Editing a nanobody against a DUF4143 domain-containing protein

The target is a bacterial DUF4143 domain-containing protein, and the binder is a nanobody. Residues are numbered sequentially along each chain as shown.

Target sequence: MAGPGLEGLVAQHLRAWIAYGNNACRLHYWRTKSGQEVDFVVYGPDTFVALEVKNGTVLCNRDVAALRAFREEYPEAQVCLLYRGAEPLRISDVLCLPCEPFLRRLHPARPLWAACEP

Starting nanobody, the first reference: QVQLVESVGGLVQPGDSLRLSCAASGPTFRIFSMAWFRQVPGKEREFVSHIAVFDYIEYADSVEGRFTISRDSAKRTVYLQMNTLAPEDTAAYYCAAAYRYSRGGTLPSKYGSWGQGTLVTVSS

Folding the sequences together gives this model.
Amino acid sequence: MAGPGLEGLVAQHLRAWIAYGNNACRLHYWRTKSGQEVDFVVYGPDTFVALEVKNGTVLCNRDVAALRAFREEYPEAQVCLLYRGAEPLRISDVLCLPCEPFLRRLHPARPLWAACEP
Amino acid sequence: QVQLVESVGGLVQPGDSLRLSCAASGPTFRIFSMAWFRQVPGKEREFVSHIAVFDYIEYADSVEGRFTISRDSAKRTVYLQMNTLAPEDTAAYYCAAAYRYSRGGTLPSKYGSWGQGTLVTVSS
């Protein structure tokens, strides 16, 4: 694949949101010793959001397992999976959103979690 | 809840440096953030600095550039390096711990455990 993948595109948008929003947030990833991984954690004084990216249109329970683990450790965080499907879904109480519409809703003058509200 | 024990403070001259430490002991609850507050008699506790998960750090405007917070997670200890001390830094310094994320983490009400405080005096 020439150029950045879907995760790279999401990372670029999140970094732009942080920079243009001047919001004192930082972008992290999260990984456990057991190998669970969440691609993006946005953390700041008014923001605690974890985002996983799946390059596919079909989701199963395994796809949300890391976000469920993250939410158990950090119950106050908003968690969301971004994927290539067309419809908002919930899998095991994890919000799953179409990635492109999420990115179009992302705006530096608005809270990050506002983009998670379709 | 953990017990928080601050290091001994001190009497110093303007321009001096002093390093405080705060060690957490007791139950192995995960600590979300550790903070320093300070208080002058007759005034409310004032936020100084905190360090949270993901090494997120904030400073009060009055100390930014002069104070540095850091931690040793293995020792469950937080440090406050105070440089270029001035008489207005004279206060009782308190260590505090929070066990979960909350917005507005500079407010004392967000912290569930507190040390007994240690006095730092900067002579005029």

Both the structures and the effects described here are computed: each effect comes from a structure prediction model's reading of the interface, and no experiment has confirmed any of them.

The first variant carried G104L, an edit in CDR3 of the binder. Gly104 only grazed the target's Pro45. What G104L did, basically, was reduce predicted binding by a wide margin. The model no longer placed the binder confidently, so no new contacts could be read. A likely reason is size: leucine brings a bulky side chain to a spot where glycine had none. The reference stayed as it was.

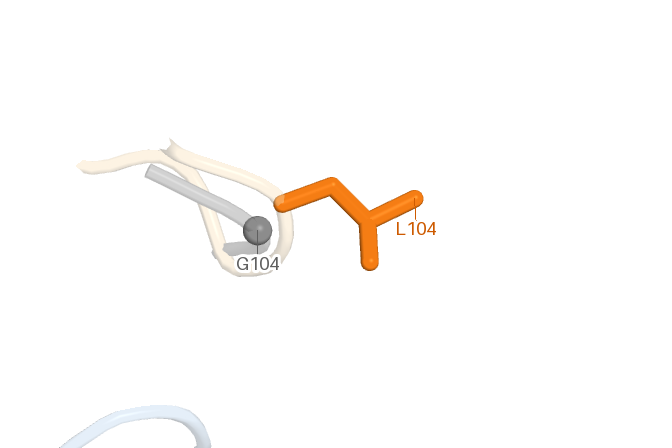
Close-up of G104L, with the old side chain in gray and the new one in orange; target residues would be blue, but none is close enough to be drawn. In every panel, a dashed line is a polar contact in that particular model; the description keeps to bonds found in a majority of the models.

The next variant was F54E, in CDR2. Phe54 lay against a largely greasy, aromatic patch of the target: His28, Val41, Tyr43, Phe48, Phe70 and Tyr74. Against the reference, F54E likely lost on binding, and heavily. Again there was no reliable placement to inspect. Glutamate is charged and not aromatic, so it probably suited that patch poorly. The reference did not change.

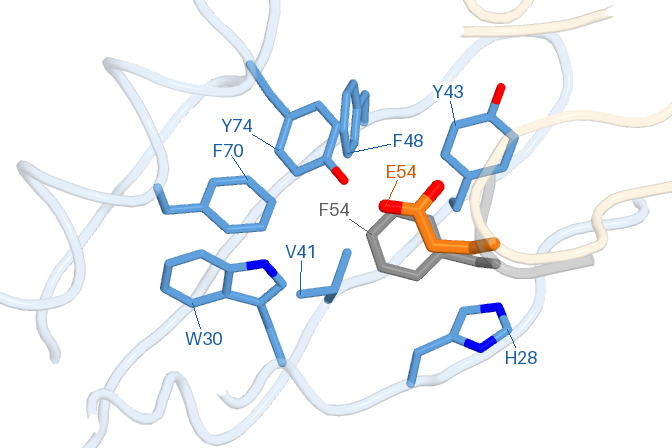
Close-up of F54E, laid onto the earlier design's pose, with target residues including His28, Val41, Phe48 and Phe70.

Y56I/R100M changed two loops at once. Tyr56 in CDR2 touched the target's Tyr43, Gly44 and Pro45, while Arg100 in CDR3 rested on Glu76. After Y56I/R100M, the binder was predicted to hold on to the target far more loosely than the reference did. Neither new side chain had a trustworthy position. The pair removed a polar aromatic ring and a positive charge facing an acidic residue, and either loss could matter; the variant cannot separate them. The reference was kept.

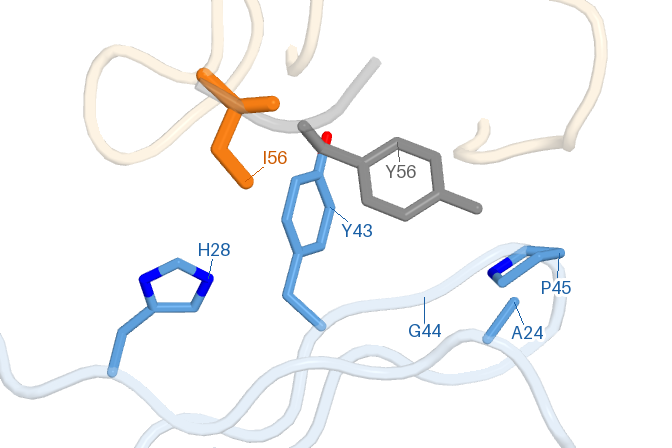
Close-up of Y56I from the double variant, with the target's Ala24, His28, Tyr43, Gly44 and Pro45.

R100M/R103L replaced two arginines in CDR3. Arg100 contacted the target's Glu76, and Arg103 contacted Asp46 and formed a salt bridge with it. The thing to know about R100M/R103L is that it was predicted to weaken the interaction with the target severely. The binder's pose was too uncertain to show replacement contacts. Methionine and leucine are uncharged, so the likely cost was the loss of positive charge opposite two acidic residues, though the shares of the two edits are unknown. The reference carried on unchanged.

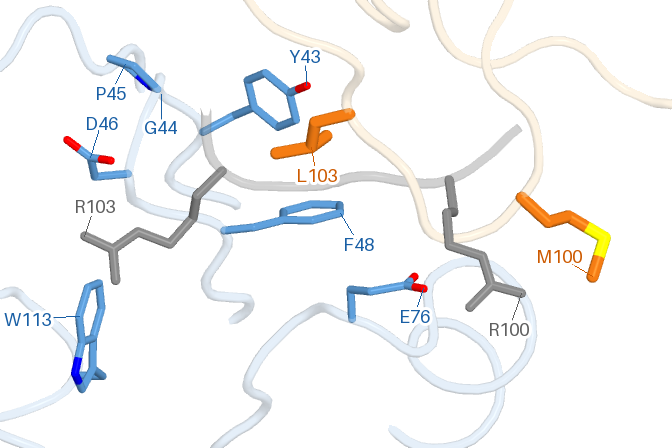
Close-up of R100M and R103L, laid onto the earlier design's pose, with target residues including Asp46 and Glu76.

R30K/F54T paired an edit in CDR1 with one in CDR2. The side chain of Arg30 hydrogen-bonded to the backbone of the target's Glu73 and lay on Tyr74; Phe54 covered the same patch as before. R30K/F54T on the binder: predicted binding far down versus the reference. No dependable contacts remained to compare. Threonine is much smaller than phenylalanine and lacks its ring, which may explain much of the drop, but R30K was not tested apart from it. The reference stood.

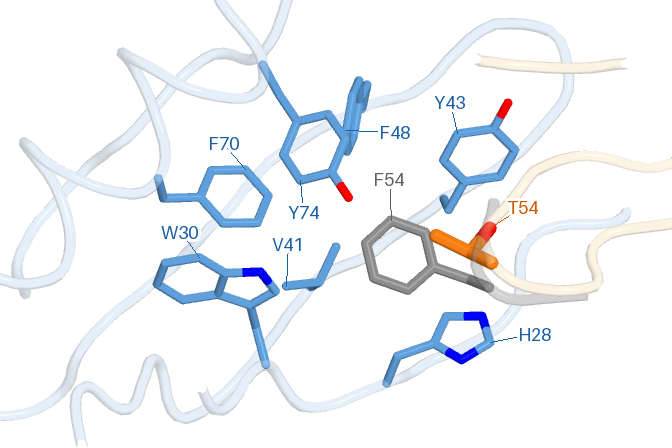
Close-up of F54T from the double variant, laid onto the earlier design's pose, with target residues including Trp30, Val41, Phe48 and Phe70.

F29S/Y111F altered CDR1 and CDR3 at two positions where neither original residue had a steady contact with the target. What F29S/Y111F did, basically, was boost predicted binding, by a clear step. Ser29 and Phe111 made no steady contact either, and Arg30 even lost its contacts with Glu73 and Tyr74. The listed contacts therefore do not explain the gain, and it cannot be assigned to one edit. This variant became the new reference.

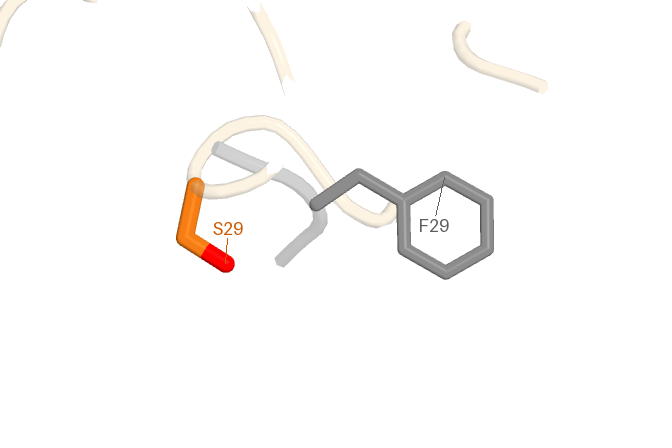
Close-up of F29S from the double variant, with no target residue close enough to be drawn.

F54M returned to CDR2. In the new reference, Phe54 touched the target's Trp30 as well as His28, Val41, Tyr43, Phe48, Phe70 and Tyr74. Against the reference, F54M likely lost on binding by a large margin. Met54 kept only His28, Val41 and Phe48. Methionine is hydrophobic but has no ring, so greasiness alone was probably not enough here. The reference was retained.

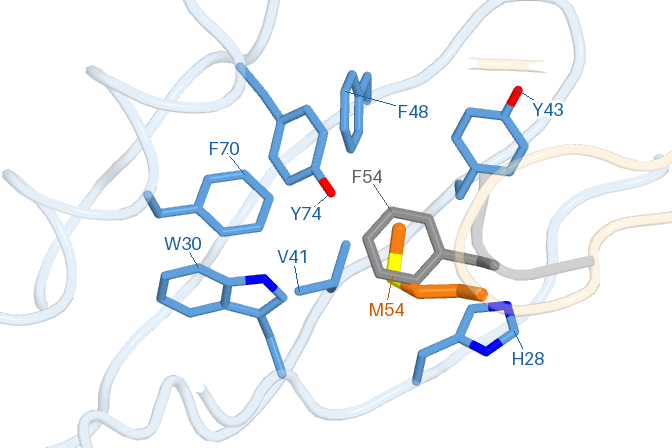
Close-up of F54M, with the target's His28, Trp30, Val41, Tyr43, Phe48, Phe70 and Tyr74.

F54L tried another hydrophobic side chain in place of the same phenylalanine, with the same seven target contacts at stake. After F54L, the binder was predicted to hold on to the target more loosely than the reference did, a plain loss but not one of the largest. Leu54 touched only His28 and Val41. Like methionine, leucine lacks an aromatic ring, which fits the lost contacts with the target's aromatic residues. The contacts do not show why it fared less badly than methionine, which kept one more. The reference remained in place.

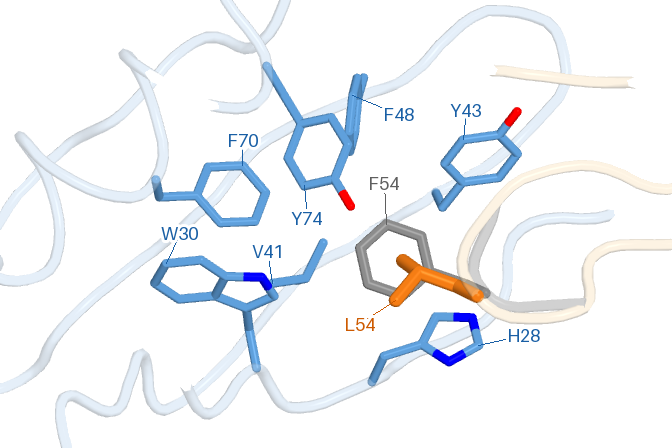
Close-up of F54L, with the target's His28, Trp30, Val41, Tyr43, Phe48, Phe70 and Tyr74.

F54A cut the same side chain back to a single methyl group, again putting all seven contacts in play. The thing to know about F54A is that it was predicted to weaken the interaction with the target drastically. The model gave no firm placement for the binder. Alanine is probably too small to cover the patch that phenylalanine filled. The reference was not replaced.

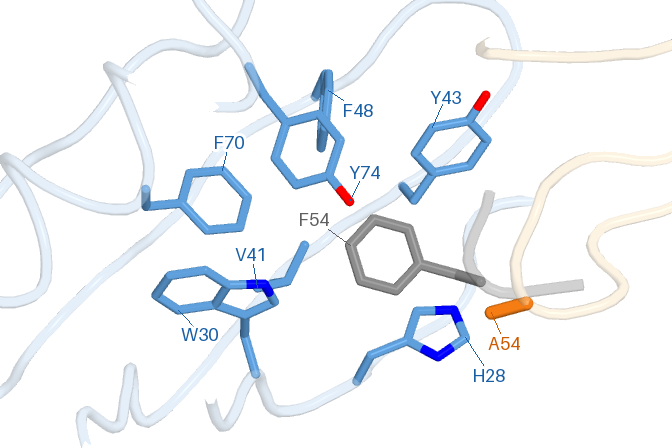
Close-up of F54A, laid onto the earlier design's pose, with target residues including His28, Trp30, Phe48 and Phe70.

G112A added a methyl group late in CDR3, where Gly112 had no steady contact with the target. G112A on the binder: predicted binding about flat versus the reference. Ala112 made no steady contact either. A small change away from the target would be expected to matter little, and that fits. With no clear gain, the edit was not carried forward.

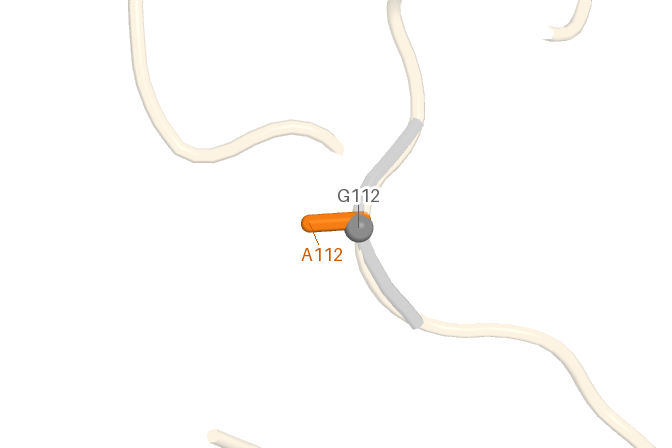
Close-up of G112A, with no target residue close enough to be drawn.

Y101A/R103V changed two contact residues in CDR3. Tyr101 lay on the target's Tyr43, Phe48 and Glu76, and its side chain hydrogen-bonded to the backbone of Gly44, Pro45 and Thr47. Arg103 rested on Asp46 and hydrogen-bonded to its backbone. What Y101A/R103V did, basically, was reduce predicted binding very sharply. No confident arrangement replaced the old one. Alanine and valine can offer neither side-chain hydrogen bonds nor positive charge, a likely cause for the pair as a whole. The reference was unchanged.

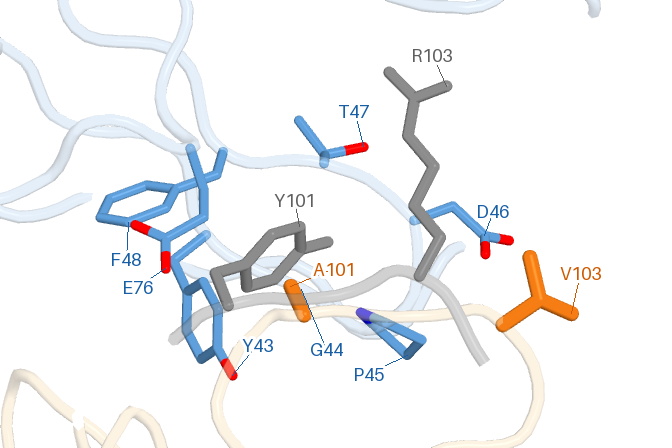
Close-up of Y101A and R103V, with the target's Tyr43, Gly44, Pro45, Asp46, Thr47, Phe48 and Glu76.

R100N/Y101I replaced neighboring CDR3 residues: Arg100, which touched the target's Glu76, and Tyr101, with the contacts just described. Against the reference, R100N/Y101I likely lost on binding, again by a lot. The binder could not be placed with confidence. Asparagine lacks arginine's charge, and isoleucine lacks tyrosine's ring and hydroxyl, so both edits plausibly hurt, in unknown proportion. The earlier reference was kept.

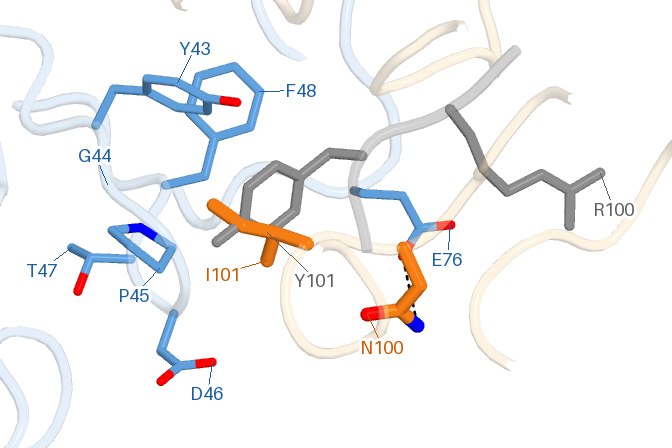
Close-up of R100N and Y101I, with target residues including Tyr43, Gly44, Phe48 and Glu76.

F54N/Y101H touched both aromatic anchors together, Phe54 on its seven-residue patch and Tyr101 on Tyr43, Phe48, Glu76 and the nearby backbone. After F54N/Y101H, the binder was predicted to hold on to the target far more loosely than the reference did. There was no credible pose from which to read new contacts. Asparagine is polar and has no ring, a probable mismatch for the greasy patch; the part played by histidine is unresolved. The reference held.

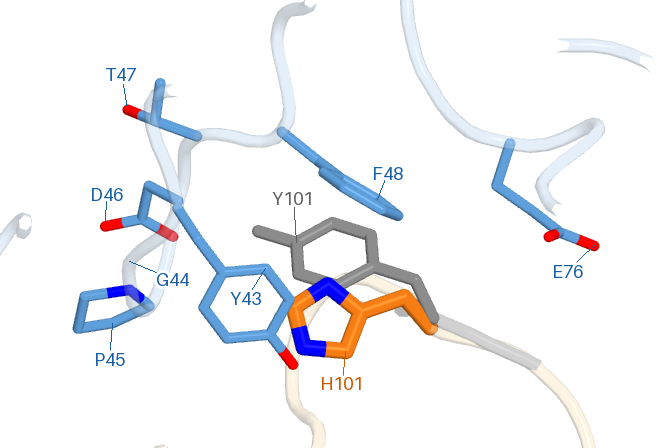
Close-up of Y101H from the double variant, laid onto the earlier design's pose, with target residues including Tyr43, Pro45, Phe48 and Glu76.

G104D revisited the CDR3 glycine, which now grazed the target's Pro45 and Asp46. The thing to know about G104D is that it was predicted to weaken the interaction with the target greatly. The model lost its confident placement. Aspartate, like leucine earlier, adds bulk where glycine had none, and it also brings negative charge near the acidic Asp46. The reference stayed put.

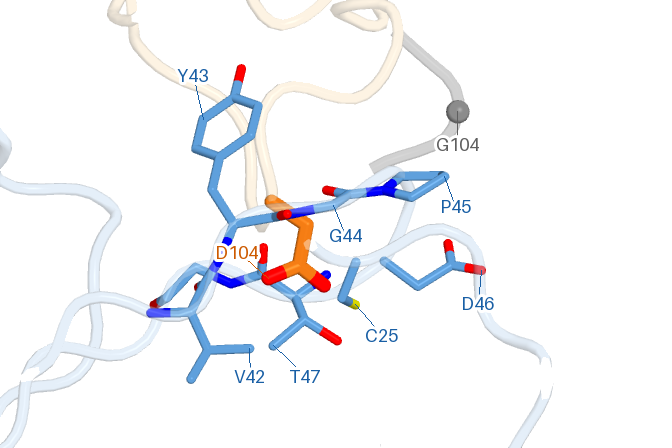
Close-up of G104D, laid onto the earlier design's pose, with target residues including Tyr43, Gly44, Pro45 and Asp46.

V53Y/R100Y placed a tyrosine in each of CDR2 and CDR3. Val53 touched the target's Tyr43 and Tyr74, and Arg100 touched Glu76. V53Y/R100Y on the binder: predicted binding far down versus the reference. Neither tyrosine had a reliable position. The larger residue at 53 may have been crowded, and the charge facing Glu76 was gone, but the two effects cannot be told apart. The reference was left alone.

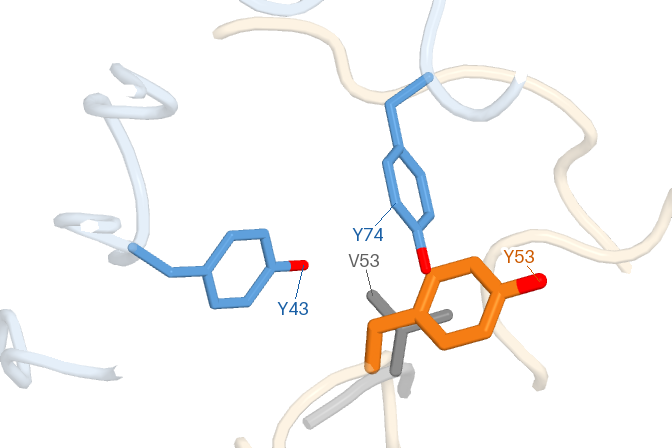
Close-up of V53Y from the double variant, with the target's Tyr43 and Tyr74.

T106I was a CDR3 edit at a threonine with no steady contact with the target. What T106I did, basically, was boost predicted binding, a clear improvement. Ile106 did not touch the target steadily either, but contacts appeared elsewhere: Ala52 on Tyr43, Tyr56 on Ala24, and a hydrogen bond from the backbone of Gly104 to Asp46. The edit may therefore have acted indirectly, though the contacts do not show how. This variant became the reference.

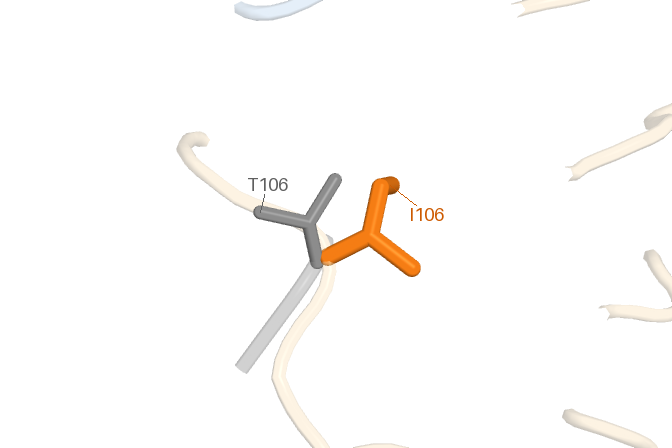
Close-up of T106I, with no target residue close enough to be drawn.

F54W/Y101D changed both anchors again, with Phe54 on its seven-residue patch and Tyr101 on Tyr43, Phe48, Glu76 and the backbone of Gly44, Pro45 and Thr47. Against the reference, F54W/Y101D likely lost on binding by a large margin. Trp54 kept every contact except Trp30, while Asp101 kept only Glu76; Ala52 and Tyr56 also lost contacts. Setting a negative charge beside the acidic Glu76 was probably unfavorable, but the tryptophan was never tested alone. The reference was not displaced.

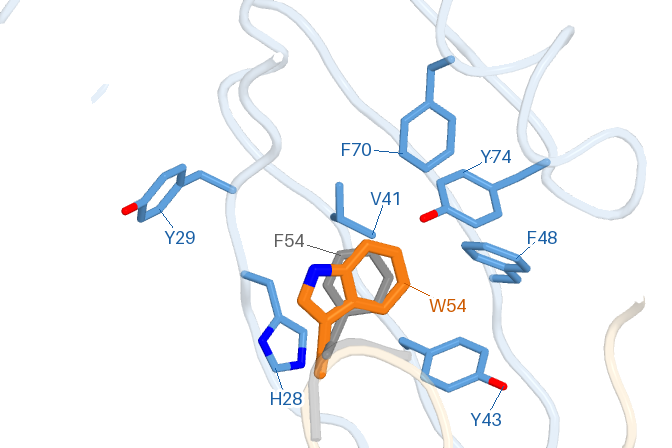
Close-up of F54W from the double variant, with target residues including His28, Val41, Phe48 and Phe70.

The best design overall was therefore the T106I variant, which also carried F29S and Y111F. It was predicted to bind far better than the starting nanobody, with moderate confidence in its interface.

Final sequence: QVQLVESVGGLVQPGDSLRLSCAASGPTSRIFSMAWFRQVPGKEREFVSHIAVFDYIEYADSVEGRFTISRDSAKRTVYLQMNTLAPEDTAAYYCAAAYRYSRGGILPSKFGSWGQGTLVTVSS

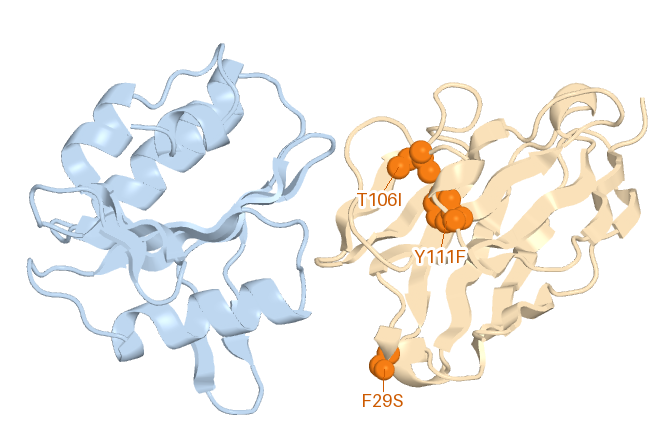
The whole final complex, with the target pale blue, the binder pale orange, and the side chains that differ from the start shown as orange spheres.

What this target wants, as far as the predictions show, is an aromatic side chain at binder position 54, set against His28, Trp30, Val41, Tyr43, Phe48, Phe70 and Tyr74. The predictions favor phenylalanine there: leucine, methionine, alanine and glutamate each lost when tested alone. Tryptophan remains an open question.

They also favor keeping Tyr101, which joins ring contacts to hydrogen bonds with the target's backbone, and keeping Arg100 and Arg103 opposite the acidic Glu76 and Asp46. Tyr56 and Val53 belong to the same working interface. The support for these five is weaker, because each was changed only alongside another residue.

At position 104 the advice is firmer: keep glycine, since both a greasy and a charged replacement were predicted to be costly. Away from direct contact, T106I was favored by itself and F29S/Y111F as a pair, while G112A made little difference. Positions that never touch the target are thus worth testing, even when the contacts cannot say why they help.